Scientist: An arginine on one strand of our target, a bacterial DUF4258 domain-containing protein, meets two strands of an 85-residue minibinder.

The target sequence is: MMSKFEILTPLNFTVRTSEEYWQKLIVKHPDIADLEAEVRQALNSPDEIRRSSRDPNLLLFYLTLKEKRWVVAVARRLNGDGFLITAYQTDAIKEGETLWHK

The starting binder is: QSEEEIRREMIERLRELIKEGAIVYFFEDDPYAVDESGESLMFNPEDFPVEAKTRKEKEEKQRQKLLELLKENNIEIDESKIKFV

The two are predicted to dock like this:
Amino acid sequence: MMSKFEILTPLNFTVRTSEEYWQKLIVKHPDIADLEAEVRQALNSPDEIRRSSRDPNLLLFYLTLKEKRWVVAVARRLNGDGFLITAYQTDAIKEGETLWHK
Amino acid sequence: QSEEEIRREMIERLRELIKEGAIVYFFEDDPYAVDESGESLMFNPEDFPVEAKTRKEKEEKQRQKLLELLKENNIEIDESKIKFV
């Protein structure tokens, strides 16, 4: 398994993904295929981090692209480790507890 | 690789993930299985096709489709491991 990135977040844990997982993810979400830098920035220096109201282990990292448009990186944090689950562009921020904002 | 081989490999991957405590997440029509170590499976949207008028109805139909798939393949899951996000 080849690592693609491991990114330290403002919450002092790392989120990782592999090259194989990333390649599958961009097929599933072609809207982030050219936005790897923005996904990495969402994890490292987001505008806002929210905890999902549906699962306390899911964290949503929002980065503003332009007015009413964000990149979201969704990571699962368990036992201090973070794993990238998905990423996409959105016009809406989901409900959740704000854990961090710039 | 045939569609039958792809499906069989997906089922065996899912079996191993569930054995390792995976949670099956539905991000609306975007489902994933993710275990405690970060190993995961991305489902195709067409693995759980449902038609529903409300979010609650959609979630119930997705749950039933997943449970039917697992039962057909003799896979047990703790229903608390099925989450709708």

Colleague: That is target Arg76. Every structure and binding effect we discuss is a computational prediction, with no laboratory measurement behind it.

Scientist: Binder Tyr32 rests against target Lys28, Ile85 and Thr86, and hydrogen-bonds to His29 and Thr86. Would you expect Tyr32Thr to help the binder engage?

Colleague: No, it is predicted to hinder engagement severely, and no reliable bound arrangement emerges. Threonine keeps a hydroxyl but probably lacks the reach and bulk to replace the ring. The starting design remains the current lead.

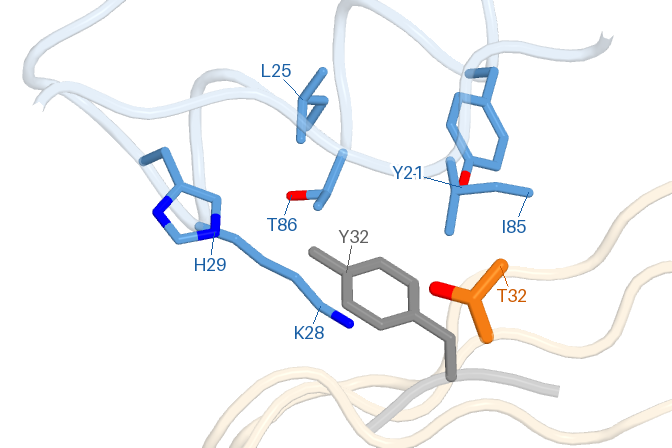
Tyr32Thr with target Lys28, His29, Ile85 and Thr86, showing the old side chain in gray, the new in orange and target residues in blue. Here and below, any dashes link polar atoms that lie close in one sampled model; the text counts only contacts that most of the models share.

Scientist: Binder Phe43, in a loop, makes a backbone hydrogen bond to target Lys28, while the binder's helical Arg55 sits near the like-charged target Arg54. Does Phe43Pro + Arg55Glu strengthen or weaken the complex?

Colleague: It greatly weakens the modelled complex, so neither change stays. Pro43 only grazes target Lys28, and Glu55 finds no steady partner. Binder Phe27 shifts from target Leu58 and Ile85 toward Tyr88 and Lys94. Proline restricts the backbone and lacks an amide hydrogen, which could explain the lost bond, but either change may be responsible.

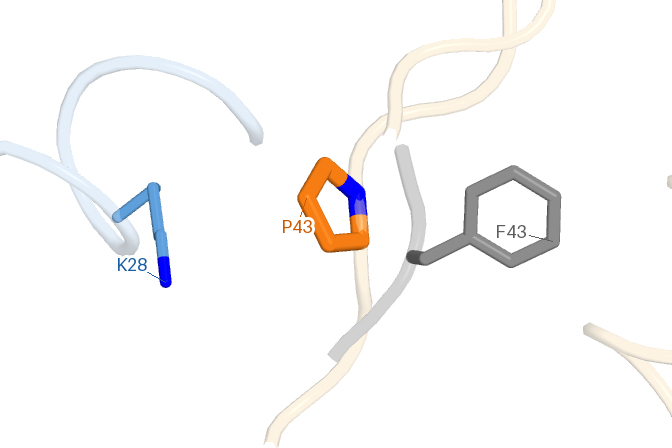
Phe43Pro with target Lys28.

Scientist: On the binder's first strand, Tyr25 hydrogen-bonds to target Asp55 and Arg76 and also lies against Leu58 and Ile85. On its third, Met42 touches the target's helical Tyr21, Lys24, Leu25 and Lys28. Tell me whether Tyr25Phe + Met42Ile hurts or helps.

Colleague: It hurts predicted binding badly, and the pair is dropped. Ile42 keeps methionine's neighbours, but Phe25 retains only target Leu58 and Ile85. Binder Tyr32 also loses its bond to target His29. The missing hydroxyl is a plausible cause, though branching at binder position 42 could contribute.

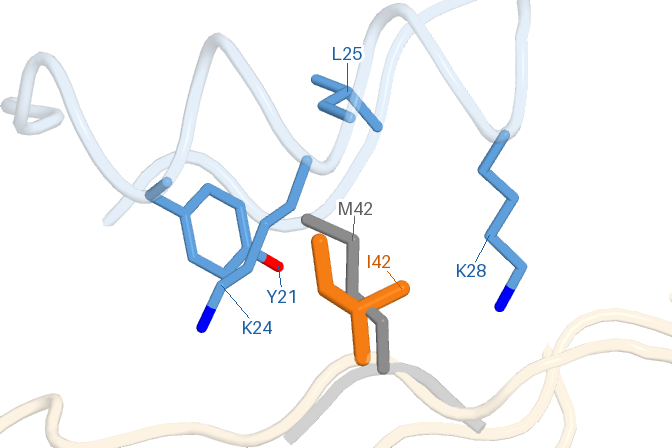
Met42Ile with target Tyr21, Lys24, Leu25 and Lys28.

Scientist: Glu36, in a binder loop, leans on target Leu78. Is Glu36Asp harmful or helpful?

Colleague: Helpful, according to the prediction. Asp36 still touches target Leu78 and adds a salt bridge to Arg76. The charge is unchanged, so the shorter side chain probably places its carboxylate better. This variant becomes the current lead.

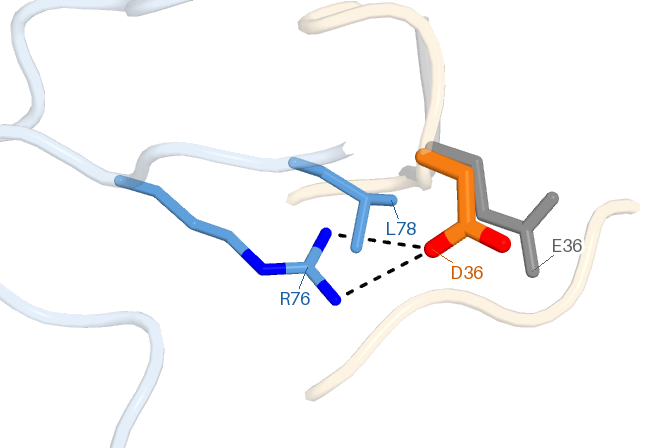
Glu36Asp with target Arg76 and Leu78.

Scientist: Binder Tyr25 links target Asp55 and Arg76, while binder Gly38, on the third strand, just brushes target Phe83. True or false: Tyr25Asp + Gly38Val would cost some binding.

Colleague: True, the predicted loss is large, with no dependable placement on the target. Aspartate removes the ring and brings negative charge toward target Asp55, while valine may crowd a spot suited to glycine. Either could be at fault, and neither is kept.

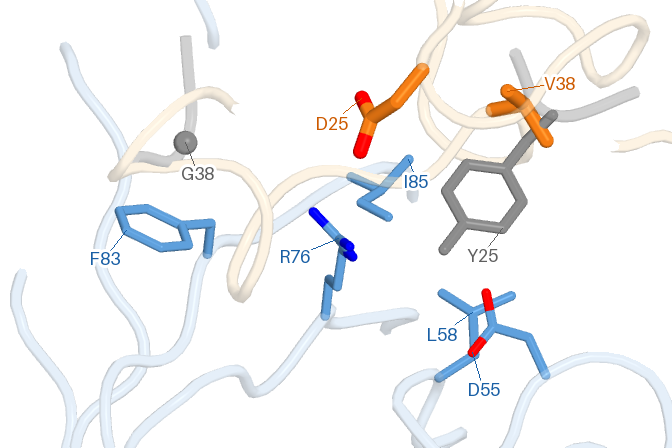
Tyr25Asp + Gly38Val, overlaid on the earlier pose, with target Asp55, Leu58, Arg76, Phe83 and Ile85.

Scientist: The binder's second helix presents both Arg55 and Glu59 to target Arg54, one a like charge and the other a salt-bridge partner. Would Arg55Val + Glu59His be a stronger or weaker candidate?

Colleague: Much weaker, as computed, so the current lead stands. Neither new residue holds a steady target contact, although binder Glu28 gains a salt bridge to target Lys94. Losing the attraction to target Arg54 may outweigh any relief from repulsion.

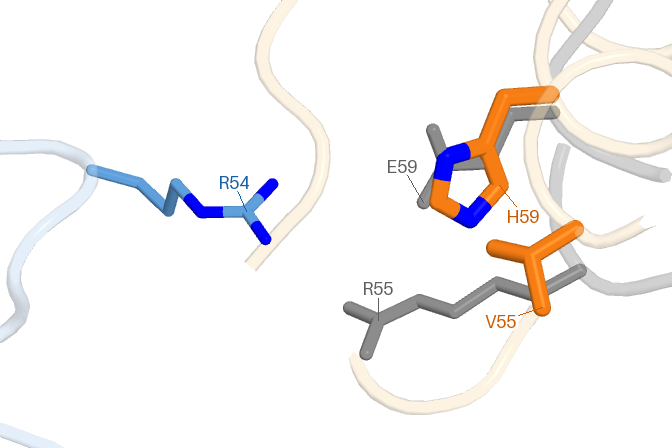
Arg55Val + Glu59His with target Arg54.

Scientist: Back to binder Tyr25, among target Asp55, Leu58, Arg76 and Ile85. Would you expect Tyr25Asn alone to help engagement?

Colleague: No, it is expected to hinder engagement greatly, and the binder cannot be placed with confidence. Asparagine can form hydrogen bonds, but is probably too short to span these polar partners and cover the hydrophobic ones. Tyrosine stays.

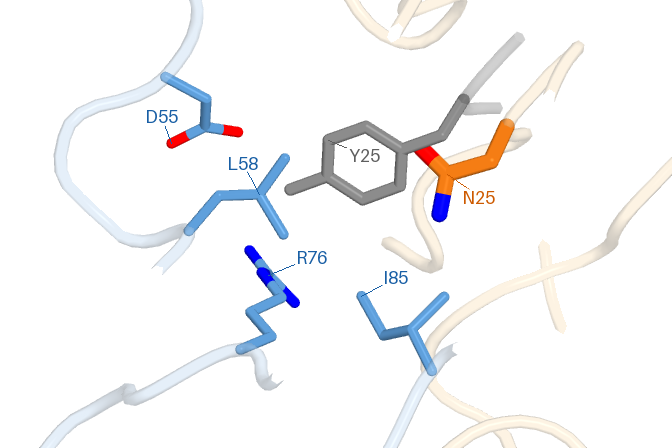
Tyr25Asn, overlaid on the earlier pose, with target Asp55, Leu58, Arg76 and Ile85.

Scientist: Take Tyr25Phe + Glu59Gln, replacing the binder's tyrosine bonded to target Asp55 and Arg76 and its glutamate paired with target Arg54. Does that strengthen or weaken the complex?

Colleague: It sharply weakens the predicted complex and is set aside. Phe25 touches target Leu58 and Ile85 but loses Asp55 and Arg76, and Gln59 has no lasting contact. Both changes roughly preserve shape, which suggests that the hydroxyl, the charge or both matter.

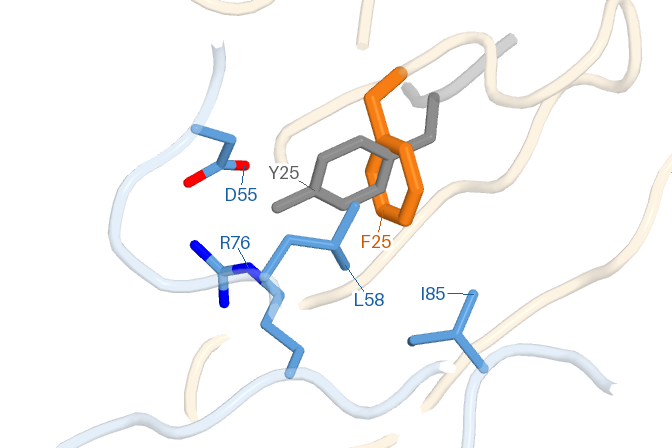
Tyr25Phe with target Asp55, Leu58, Arg76 and Ile85.

Scientist: In the current lead, first-strand Phe27 contacts target Leu58, Val74, Ile85 and Thr86, and binder Phe43 bonds through its backbone to target Lys28. Does Phe27Ile + Phe43Leu hurt or help?

Colleague: It helps predicted binding, and both changes join Asp36 in the current lead. Ile27 touches just target Val74 and Thr86, while Leu43 keeps the backbone bond. Binder Glu28 now meets target Tyr88 and forms a salt bridge with Lys94, though binder Asp30 loses its bridge to target Lys28. Isoleucine suits strands and may let the neighbouring loop settle, but neither change can take sole credit. The Glu28 bridge also appears in poorer variants, so it is no guarantee.

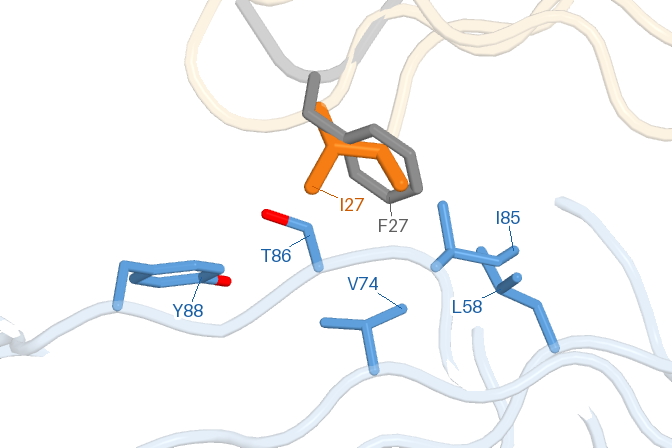
Phe27Ile with target Leu58, Val74, Ile85, Thr86 and Tyr88.

Scientist: Val34, on the binder's second strand, sits against target Ile85. Is Val34Leu harmful or helpful?

Colleague: Very harmful in the prediction, so valine stays. Leu34 contacts target Lys24 and Lys28 instead. Farther away, binder Lys83 loses its salt bridge to target Asp55, and binder Phe84 its backbone bond to target Arg54. The longer side chain may fit poorly and shift the whole binder.

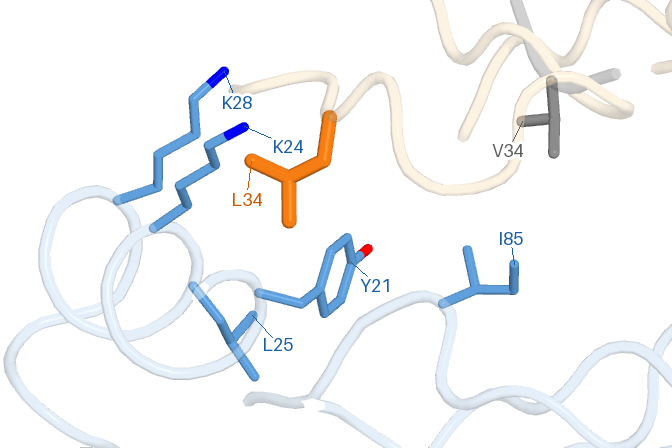
Val34Leu, with the old binder overlaid on the new pose, alongside target Lys24, Lys28 and Ile85.

Scientist: Next door, binder Asp35 makes a backbone hydrogen bond to target Arg76. True or false: Asp35Glu would cost some binding.

Colleague: True, much of the predicted binding is lost, and no convincing complex emerges. Glutamate has the same charge and backbone atoms, so the contact alone doesn't explain it. Aspartate is retained.

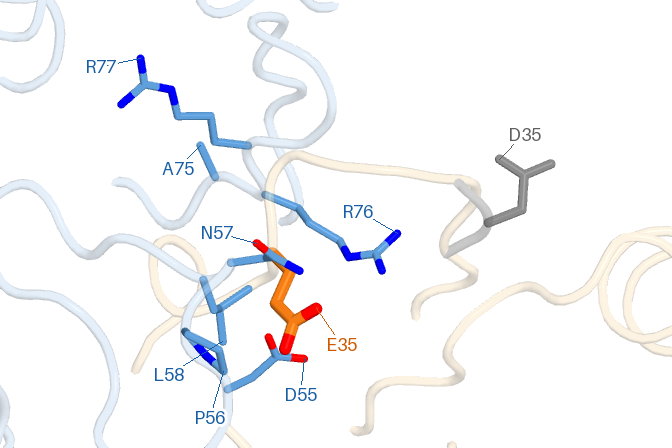
Asp35Glu, overlaid on the earlier pose, with target Asp55, Leu58, Ala75, Arg76 and Arg77.

Scientist: Asp35Glu + Arg55Thr alters that same backbone partner of target Arg76 and removes the binder's positive charge near target Arg54. Is it a stronger or weaker candidate?

Colleague: Far weaker, as modelled, again without a trustworthy bound structure. Asp35Glu does comparable damage alone, and removing the like charge apparently cannot rescue it. The current lead is unchanged.

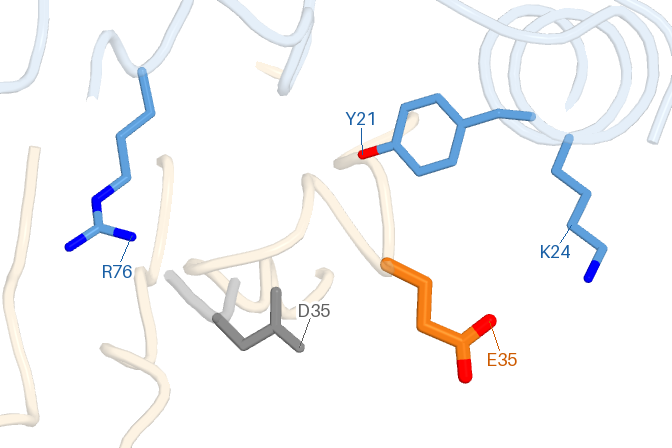
Asp35Glu, overlaid on the earlier pose, with target Tyr21, Lys24 and Arg76.

Scientist: Ser40, on the binder's third strand, touches target Tyr21, and the binder's terminal Val85 touches target Leu58. Would you expect Ser40Ile + Val85Ile to help engagement?

Colleague: Yes, it is predicted to help, and both changes enter the current lead. Ile40 keeps target Tyr21 and also reaches target Phe83 and Ile85. The binder's own Ile85 still rests on target Leu58. Fuller coverage of a hydrophobic patch by Ile40 is a plausible reason, but the two changes are not separated.

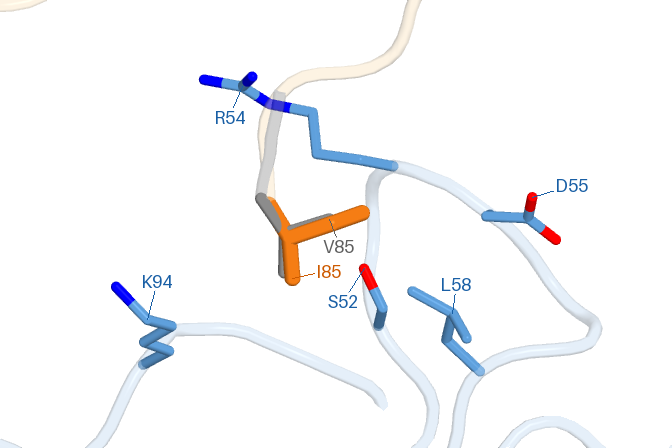
Val85Ile with target Ser52, Arg54, Asp55, Leu58 and Lys94.

Scientist: Pro45, in a binder loop, only skims target Lys28. Does Pro45Thr strengthen or weaken the complex?

Colleague: Neither; predicted binding is about the same. Thr45 is just as peripheral, which probably explains the tolerance. Binder Asp30 gains packing against target His29 without evident benefit, and the current lead keeps proline.

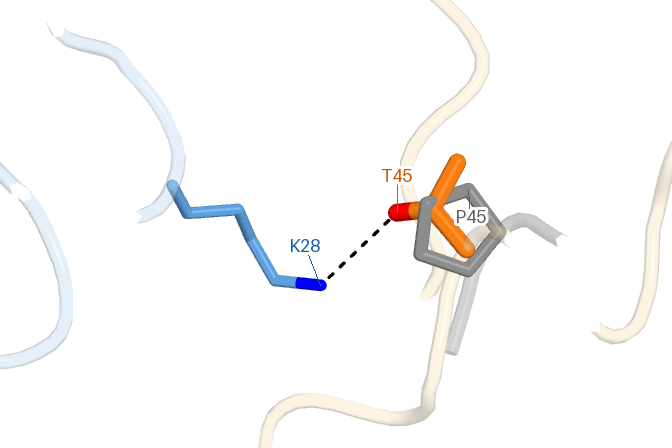
Pro45Thr with target Lys28.

Scientist: Binder Tyr25 still bonds to target Asp55 and Arg76, and binder Gly38 scarcely reaches target Phe83. Say whether Tyr25His + Gly38Phe hurts or helps.

Colleague: It hurts computed binding heavily, leaving the binder's position uncertain, so both changes are discarded. Histidine is aromatic and polar but may lack tyrosine's reach, and phenylalanine may not fit in place of glycine.

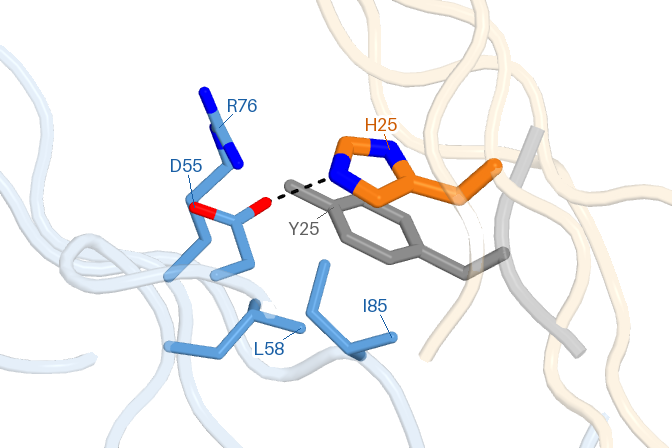
Tyr25His with target Asp55, Leu58, Arg76 and Ile85.

Scientist: Binder Tyr32 bonds to target His29 and Thr86 and lies against target Ile85. Phe84, on the binder's fourth strand, makes a backbone bond to target Arg54. Is Tyr32Ser + Phe84Glu harmful or helpful?

Colleague: Very harmful, the prediction says, with no well-defined bound arrangement, and the pair is rejected. Serine probably leaves the same gap as threonine at binder position 32, though Glu84 may also unsettle its strand.

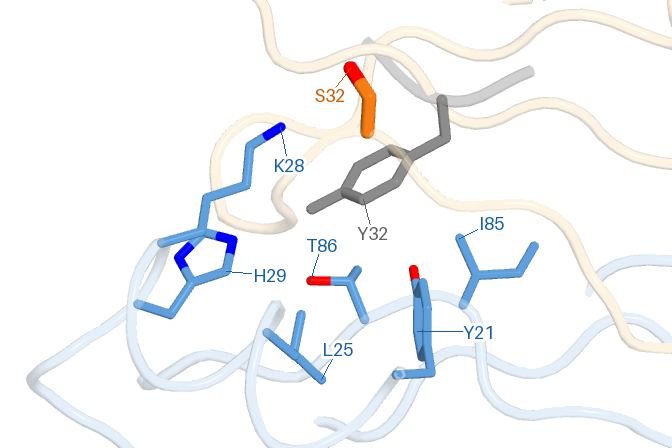
Tyr32Ser, overlaid on the earlier pose, with target Lys28, His29, Ile85 and Thr86.

Scientist: Which design comes out best overall?

Colleague: The one carrying Phe27Ile + Glu36Asp + Ser40Ile + Phe43Leu + Val85Ile. It is predicted to bind far better than the start, with a confidently modelled interface.

Its sequence is: QSEEEIRREMIERLRELIKEGAIVYFIEDDPYAVDDSGEILMLNPEDFPVEAKTRKEKEEKQRQKLLELLKENNIEIDESKIKFI

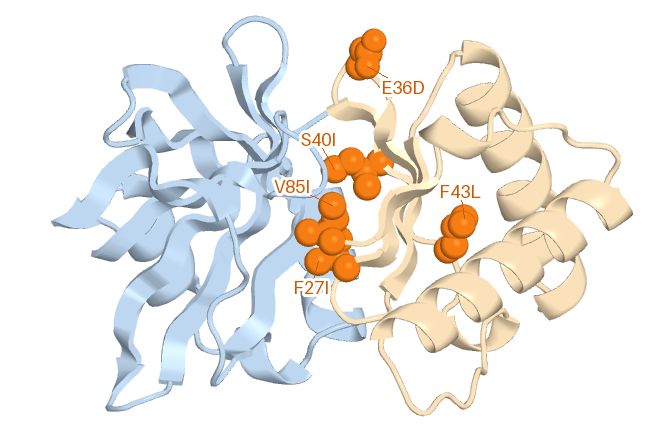
The whole final complex, with the target in pale blue, the binder in pale orange and side chains that differ from the start as orange spheres.

Scientist: So what does this target want from a binder?

Colleague: The predictions favor two binder tyrosines that combine packing with hydrogen bonding: Tyr25 reaching target Asp55 and Arg76, and Tyr32 reaching target His29 and Thr86. Both touch target Ile85. Around them, the favored design has well-fitted hydrophobic side chains: binder Ile27 against target Val74, binder Val34 and Ile40 against target Phe83 and Ile85, binder Met42 along the target helix, and binder Ile85 against target Leu58.

Its charges pair binder Asp36 with target Arg76, binder Glu59 with target Arg54, binder Glu28 with target Lys94, and binder Lys83 with target Asp55. Binder Asp35, Leu43 and Phe84 supply backbone hydrogen bonds. Of the retained changes, only Glu36Asp has a predicted benefit shown on its own.

The predictions argue against small polar replacements for either tyrosine, and against lengthening binder Val34 or Asp35 by even one carbon. On evidence from paired changes only, they also disfavor removing the binder's Tyr25 hydroxyl or Glu59 charge, adding bulk at its Gly38, or putting proline at its position 43.